# Fitting a nanobody to an anti-anti-sigma factor

This site on an anti-anti-sigma factor from Ilumatobacter mixes two kinds of chemistry. Its helices expose a nonpolar patch, while aspartates and arginines lie around it. A binder has to cover the greasy surface without stranding those charges away from water or a partner. All structures and binding effects described here are predicted by computer, not measured in a laboratory.

Target sequence: MSPLGRIRERGDGTTVVDLDGDADLGALPTLHQLLTRAVDRATNVVLVDLDGLTVLDDAALGLVIGAAAAARRRGVELRLVCTEPRRRERLADTRLDQIVPVDDRTTH

Starting nanobody, the first lead: QVQLVESGGGLVQPRGSLRLSCAASGFTSSIYLISWYRQAPGKEREMVSTIVFVDGLTNYSDSVKGRFTISRDNAKNTVYLHMNSLKPEDTAVYYCNAFVAGGRPWGQGTQVTVSS

Co-folded model of the target and the binder:
């Protein structure tokens, strides 16, 4: 279990990354490792749950963009879970929600 | 670090075309995507178009879709915005921005003016 979050599997080929705490400059190596492992494990979908994060800076968003692209190359869809209104607005203003699909809740 | 420099702006007549360039230098292997934004006088800065570096995925705002095309020359670390069918409402300072490892740098901007 990583300090920033954990990876869990569902029975339908979905890999869930539950993030918690601060995804800032200091957490980037850990975040990169979590996202890479999740994309490598997934057979269908990676759900990256942002709702546990207190801080999500632009460098961390860059890693998410990279992971989404890596997932697409493997035929796996990476999706974000984000229910916090200010964070959803930030994703919309940068149009990252047009690059990486954003759900308003986890499916389990 | 990554630096971005825009060029190619100018004065153009309606229905004209321009090509803007966003030249990236520095640690360019760290770039995840580059976007074009614009800011017209008295308005908030708005996103125009985006290209994802690793796979070339593109996105456009509704106001420019079908008229503008974003492209990338990997060998030159340069992103282009091809603007066609220009309208007076496209008048703005155009900025490029990148999501990179370690930050989100902005260029200084290039002025595009479409005569009314």
């Amino acid at each position: 279990m990583s300090p920033l979050g954990r990876i869990r599997e569902r029975g339908d080929g979905t890999t869930v990354v539950d993030l918690d705490g601060d995804a800032d400059l200091g957490a980037l190596p850990t975040l990169h490792q979590l996202l890479t492992r999740a994309v490598d494990r997934a057979t269908n979908v990676v759900l990256v749950d942002l709702d546990g994060l207190t801080v999500l800076d632009d460098a961390a968003l860059g890693l998410v963009i990279g992971a989404a692209a890596a997932a697409r190359r493997r035929g796996v869809e990476l999706r974000l879970v984000c229910t916090e209104p200010r964070r959803r607005e930030r994703l919309a203003d940068t149009r990252l929600d047009q690059i990486v699909p954003v759900d308003d809740r986890t499916t389990h | 670090q990554v630096q971005l420099v825009e060029s190619g702006g100018g004065l153009v007549q309606p229905r004209g075309s321009l090509r803007l360039s966003c030249a990236a230098s520095g640690f360019t292997s760290s770039i995840y995507l580059i976007s074009w934004y614009r800011q017209a006088p008295g308005k908030e800065r708005e996103m125009v178009s985006t290209i994802v570096f690793v796979d070339g995925l593109t996105n456009y705002s509704d106001s420019v879709k079908g008229r503008f095309t974003i492209s990338r020359d990997n060998a030159k670390n340069t992103v282009y915005l091809h603007m066609n069918s220009l309208k007076p409402e496209d008048t703005a300072v155009y900025y490029c921005n990148a999501f990179v490892a370690g930050g989100r740098p902005w260029g200084q901007g290039t002025q595009v003016t479409v005569s009314s």

Residues are numbered sequentially along each chain, not by an antibody scheme.

## Design 1: R104S

With R104S, the binder is predicted to grip the target worse. Its CDR3 Arg104 rests against target Asp58, whereas serine only grazes target Thr94. The pose shifts, and binder Leu33 leaves target Ile65. Serine probably lacks the reach and charge to engage the aspartate.

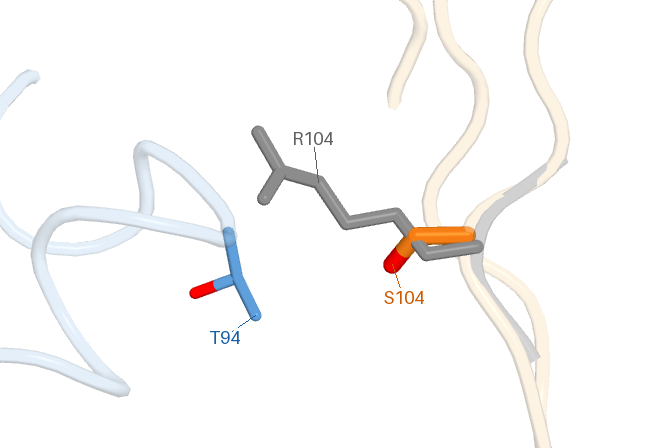
R104S near target Thr94, with the old binder overlaid on the new pose; in close-ups the old side chain is gray, the new one orange and target residues blue. In every panel, a dashed line is a polar contact in that particular model; the description keeps to bonds found in a majority of the models.

## Design 2: F99L + R104S

For F99L + R104S, the predicted effect on binding is unfavorable. Phe99 in the binder's CDR3 spans target Asp58, Leu61, Gly62, Ile65 and Leu96. In a shifted pose, leucine meets only target Thr94, and Ser104 has no lasting contact. R104S already hurts alone, so the cost of losing the ring is unclear.

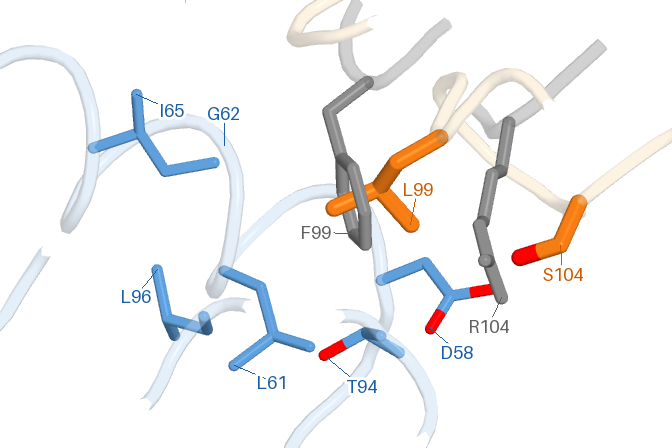
F99L + R104S with target Asp58, Leu61, Gly62, Ile65, Thr94 and Leu96.

## Design 3: L57V + N59F

L57V + N59F is predicted to bind far more loosely. In the current lead's CDR2, Leu57 touches target Ile99, and Asn59 hydrogen-bonds to target Arg95. The variant cannot be placed reliably, so its contacts are unknown. Either the shorter side chain or the lost amide could be responsible.

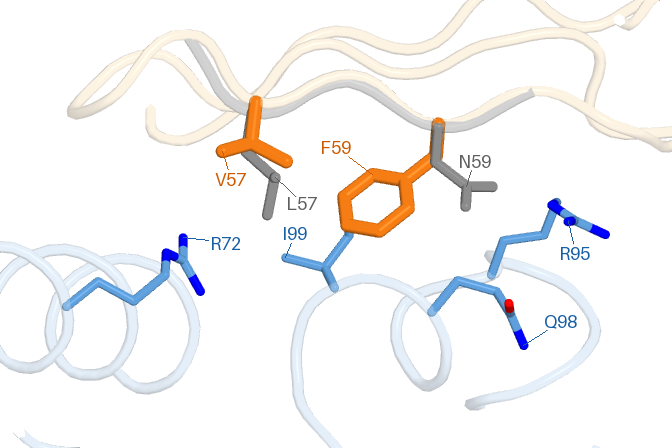
L57V + N59F overlaid on the earlier pose, with target Arg72, Arg95, Gln98 and Ile99.

## Design 4: Y32F

With Y32F, the modelled grip improves. The binder's CDR1 Tyr32 lies across target Gly62, Leu63, Ile65 and Gly66, and phenylalanine keeps only Gly62 and Ile65. Dropping the hydroxyl may suit this nonpolar helix face. The pose also shifts: binder Asn59 releases target Arg95, while binder Leu33 reaches it and Leu57 meets target Arg72. This design becomes the current lead.

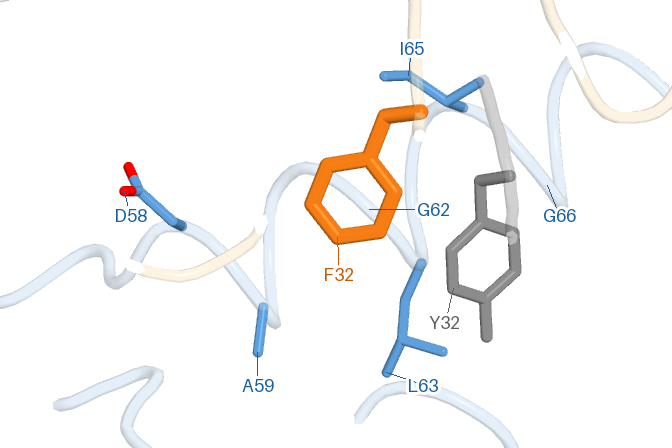
Y32F beside target Gly62, Leu63, Ile65 and Gly66.

## Design 5: N59S

The computed verdict on N59S is neutral. Binder Asn59 now hydrogen-bonds to target Gln98, including its backbone, while serine merely brushes it. Those bonds may add little here, perhaps because water can replace them. The current lead keeps asparagine.

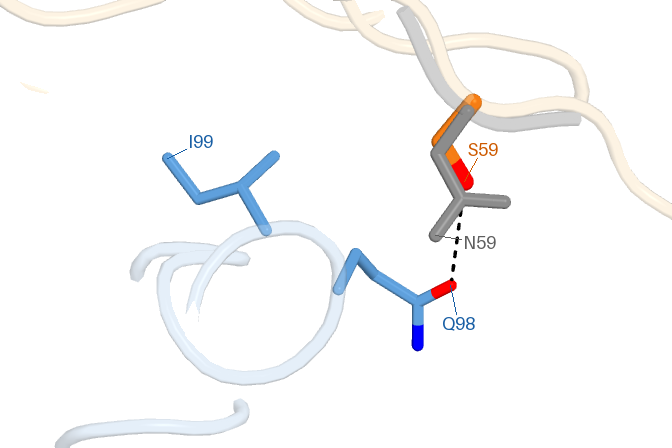
N59S near target Gln98 and Ile99.

## Design 6: S35D

S35D is expected to loosen binding greatly. Serine and aspartate alike make only glancing contact from CDR1 to target Arg95, and no salt bridge appears. Binder Leu33 loses target Ile65 and Arg95, and binder Gly102 loses its backbone hydrogen bond to target Asp58. An unpaired charge may disturb this part of the interface.

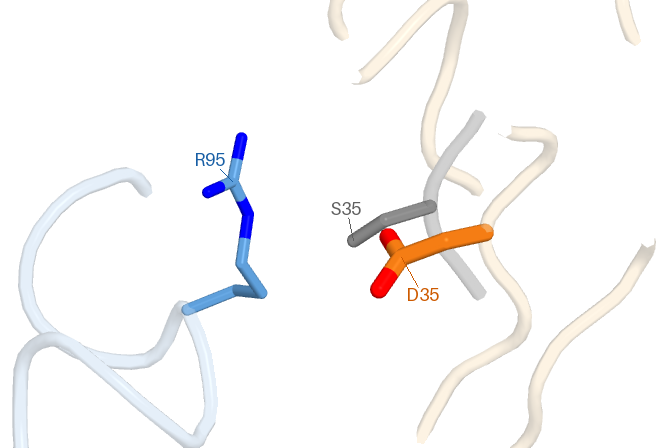
S35D near target Arg95.

## Design 7: L57F

With L57F, the predicted hold on the target is better. Both binder side chains lie against target Arg72 and Ile99, but a flat ring plausibly covers them more fully. Binder Leu33 also gains contact with target Ile99. Phe57 joins Phe32 in the current lead.

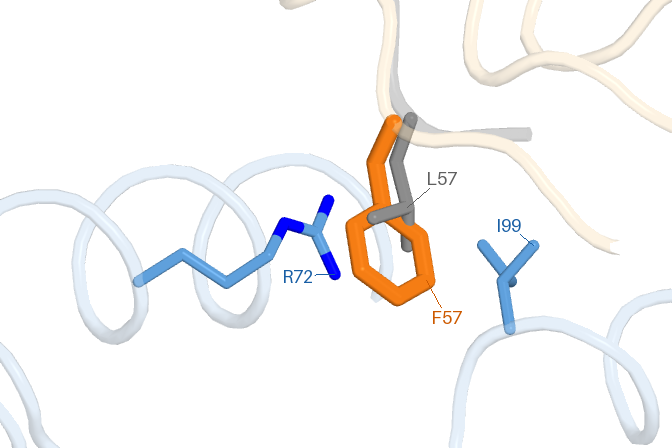
L57F against target Arg72 and Ile99.

## Design 8: D55I + F57I

The prediction for D55I + F57I is strongly unfavorable. The binder's CDR2 Asp55 touches target Ala69 and forms a salt bridge with target Arg72, beside the Phe57 ring. The variant binds in a different modelled pose, with Ile55 skimming target Ile65 and Leu96, and Ile57 against target Asp58. Removing both partners of Arg72 may unseat the loop, though their shares cannot be separated.

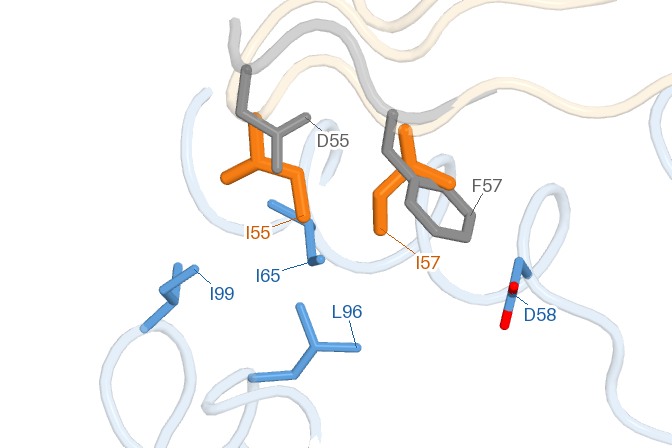
D55I + F57I, with the old binder overlaid on the new pose, and target Asp58, Ile65, Leu96 and Ile99.

## Design 9: L33I + A101V

L33I + A101V is predicted to bind more tightly. In the binder's CDR1, Ile33 keeps leucine's contacts with target Ile65, Arg95 and Ile99 and adds Leu96. In CDR3, Val101 only grazes target Asp58, as alanine does, but binder Arg104 gains a salt bridge to that aspartate. Better nonpolar fit or a steadier loop could explain the gain. Both substitutions enter the current lead.

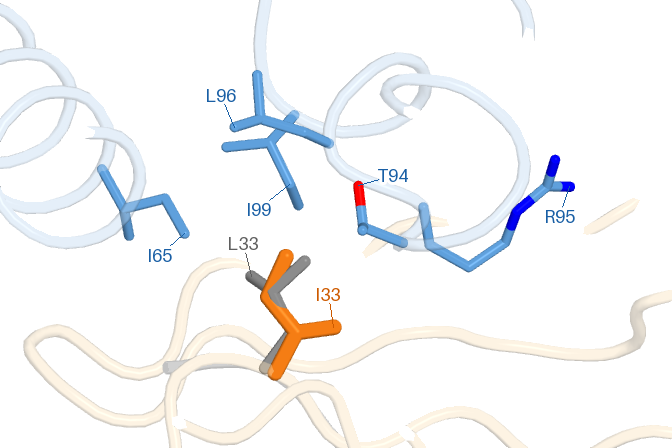
L33I among target Ile65, Thr94, Arg95, Leu96 and Ile99.

## Design 10: F57Y

With F57Y, the computed grip is about the same. The binder's ring still covers target Arg72 and Ile99, and the hydroxyl finds no new partner. The ring seems to be what counts, and Phe57 stays.

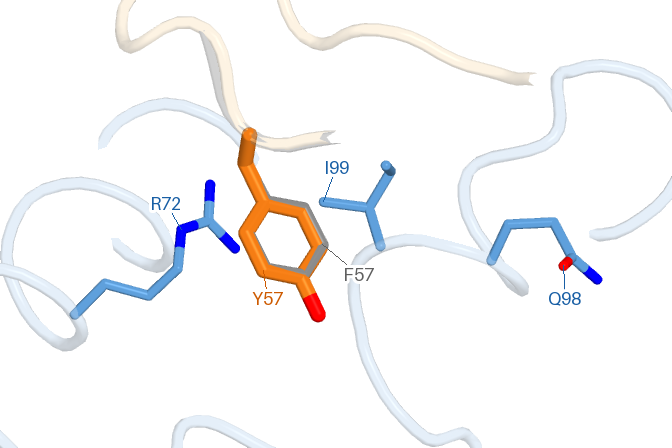
F57Y with target Arg72, Gln98 and Ile99.

## Design 11: T50Y

For T50Y, the modelled effect on binding is very unfavorable. The binder's CDR2 Thr50 sits lightly by target Arg95, Gln98 and Ile99. Tyrosine presses on the last two and hydrogen-bonds to the Gln98 backbone, but binder Met47 and Asn59 lose contacts with Gln98, and Phe57 loses Ile99. The bulky ring appears to displace its neighbors.

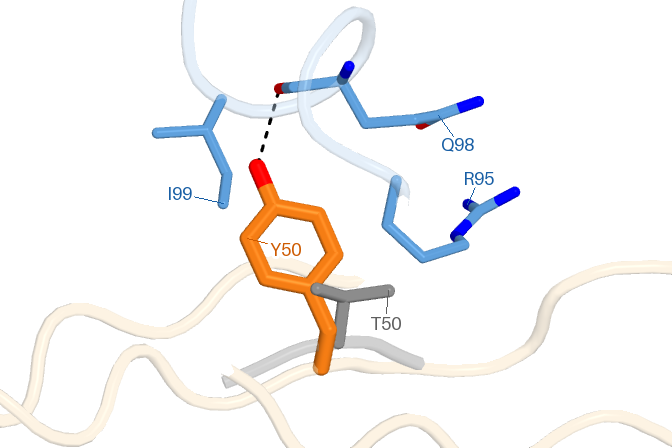
T50Y beside target Arg95, Gln98 and Ile99.

## Design 12: R104H

R104H is predicted to weaken binding. Binder Arg104 pairs with target Asp58 and leans on Thr94, despite the like charge of target Arg90 nearby. Histidine, shorter and mostly neutral, keeps no steady contact. As with serine, reach and charge seem to be missing.

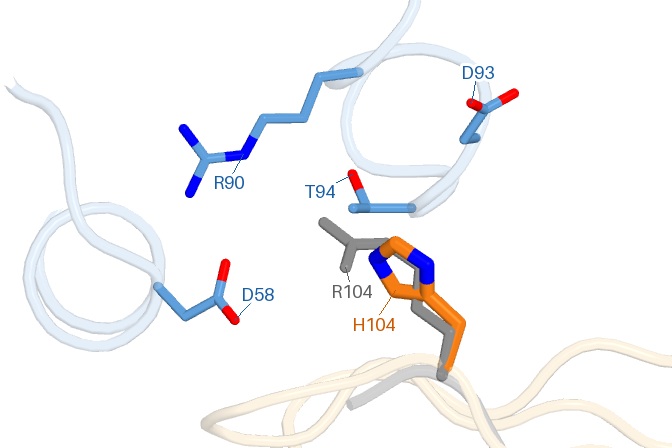
R104H near target Asp58, Arg90, Asp93 and Thr94.

## Design 13: D55R

With D55R, the expected grip is far worse. The binder's salt bridge to target Arg72 disappears, and in a different pose Arg55 hydrogen-bonds to the backbone of target Thr94 and Arg95. This single substitution supports a need for the acid, which arginine replaces with a charge likely to repel Arg72.

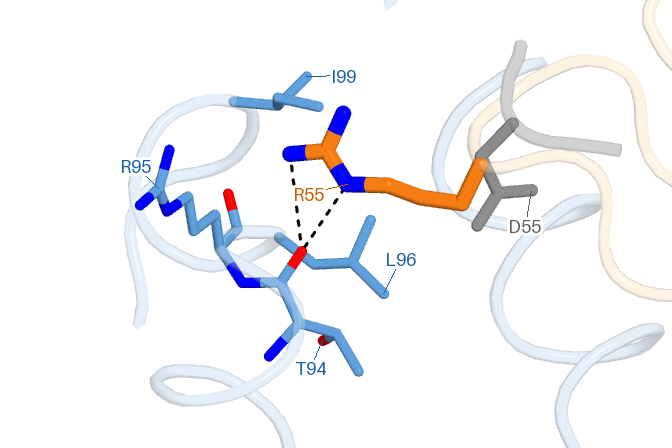
D55R, with the old binder overlaid on the new pose, and target Thr94, Arg95, Leu96 and Ile99.

## Design 14: N59S + V101A

The computed call on N59S + V101A is strongly unfavorable. Binder Ser59 keeps the hydrogen bond to the backbone of target Gln98 but loses asparagine's other bond, and Ala101 loses valine's faint contact with target Asp58. These small changes do not explain so large a drop. N59S is neutral on an earlier lead, which hints that Val101 matters without isolating it.

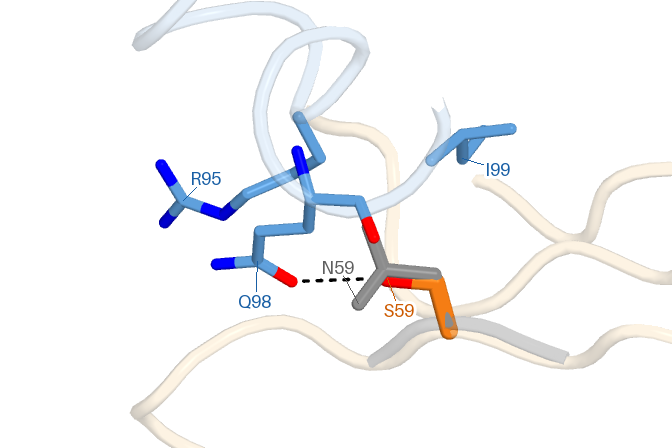
N59S, with the old binder overlaid on the new pose, and target Arg95, Gln98 and Ile99.

## Design 15: F57V + R104N

F57V + R104N is predicted to bind much more loosely. Binder Val57 keeps target Arg72 but no longer reaches Ile99. Binder Asn104 gives up the salt bridge with target Asp58 and only brushes Thr94. Both shorter side chains may contribute, and a new backbone hydrogen bond from binder Gly103 to Asp58 does not compensate.

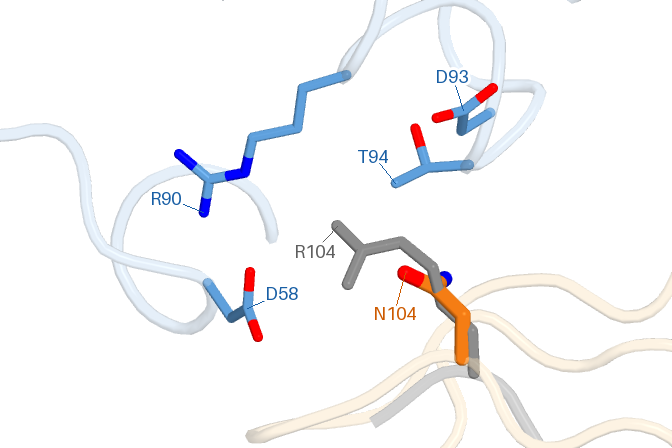
R104N near target Asp58, Arg90, Asp93 and Thr94.

## Design 16: V101I

With V101I, the modelled grip is essentially unchanged. Either binder residue only skims target Asp58, so the extra carbon apparently finds nothing to cover. The current lead keeps valine.

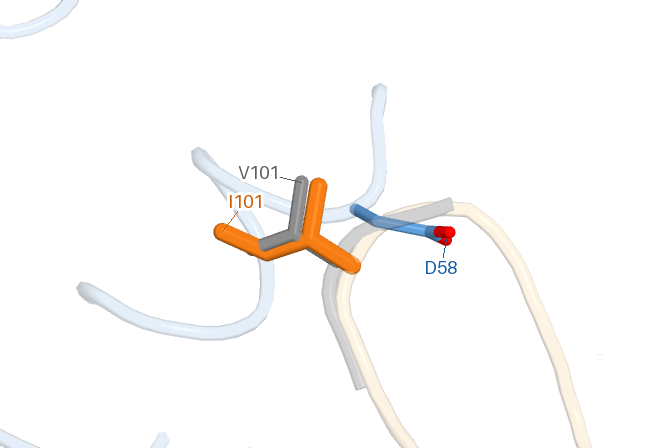
V101I near target Asp58.

## Design 17: S35W

The predicted effect of S35W is strongly unfavorable. Where binder Ser35 scarcely meets target Arg95, tryptophan lies against both Arg95 and Thr94. However, binder Ile33 loses its contact with that arginine, and framework Tyr37 loses its hydrogen bond to it. As with aspartate, replacing the small neutral residue seems to disrupt its neighbors.

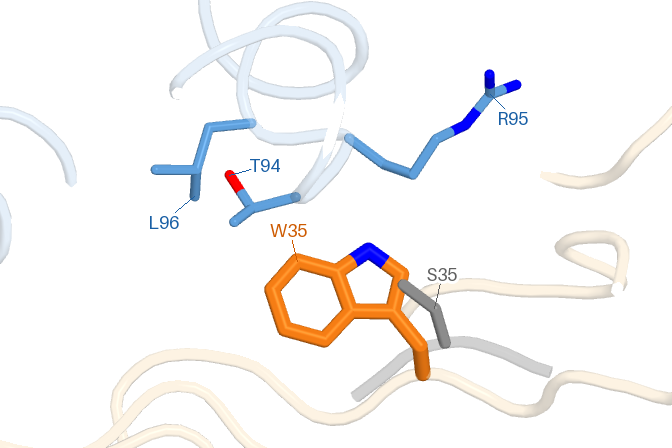
S35W against target Thr94, Arg95 and Leu96.

## What this target wants from a binder

The best design is Design 9, which carries Y32F + L33I + L57F + A101V. It is predicted to bind far better than the starting nanobody, with a confidently modelled interface.

Final sequence: QVQLVESGGGLVQPRGSLRLSCAASGFTSSIFIISWYRQAPGKEREMVSTIVFVDGFTNYSDSVKGRFTISRDNAKNTVYLHMNSLKPEDTAVYYCNAFVVGGRPWGQGTQVTVSS

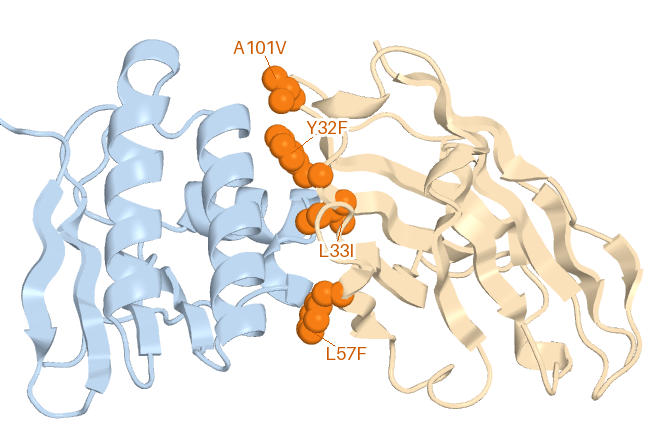
The final complex, with the target pale blue, the binder pale orange and side chains that differ from the start as orange spheres.

The predictions favor a nonpolar center, with binder Phe32, Ile33 and Phe99 gathered around target Ile65. At binder position 57 they favor an aromatic ring, phenylalanine or tyrosine, over target Arg72 and Ile99. Valine and isoleucine serve equally at binder position 101, despite little direct contact.

Around that center, they favor complementary charges: binder Asp55 for target Arg72, and binder Arg104 for target Asp58. Binder Tyr37 and Asn59 add hydrogen bonds to target Arg95 and Gln98, though serine is tolerated at 59 in one setting.

The changes to avoid, by these predictions, are reversing the binder's charge at 55, shortening its arginine at 104, adding charge or bulk at 35, and placing a large ring at 50. At those last two positions, small residues appear to leave room for their neighbors to reach the target.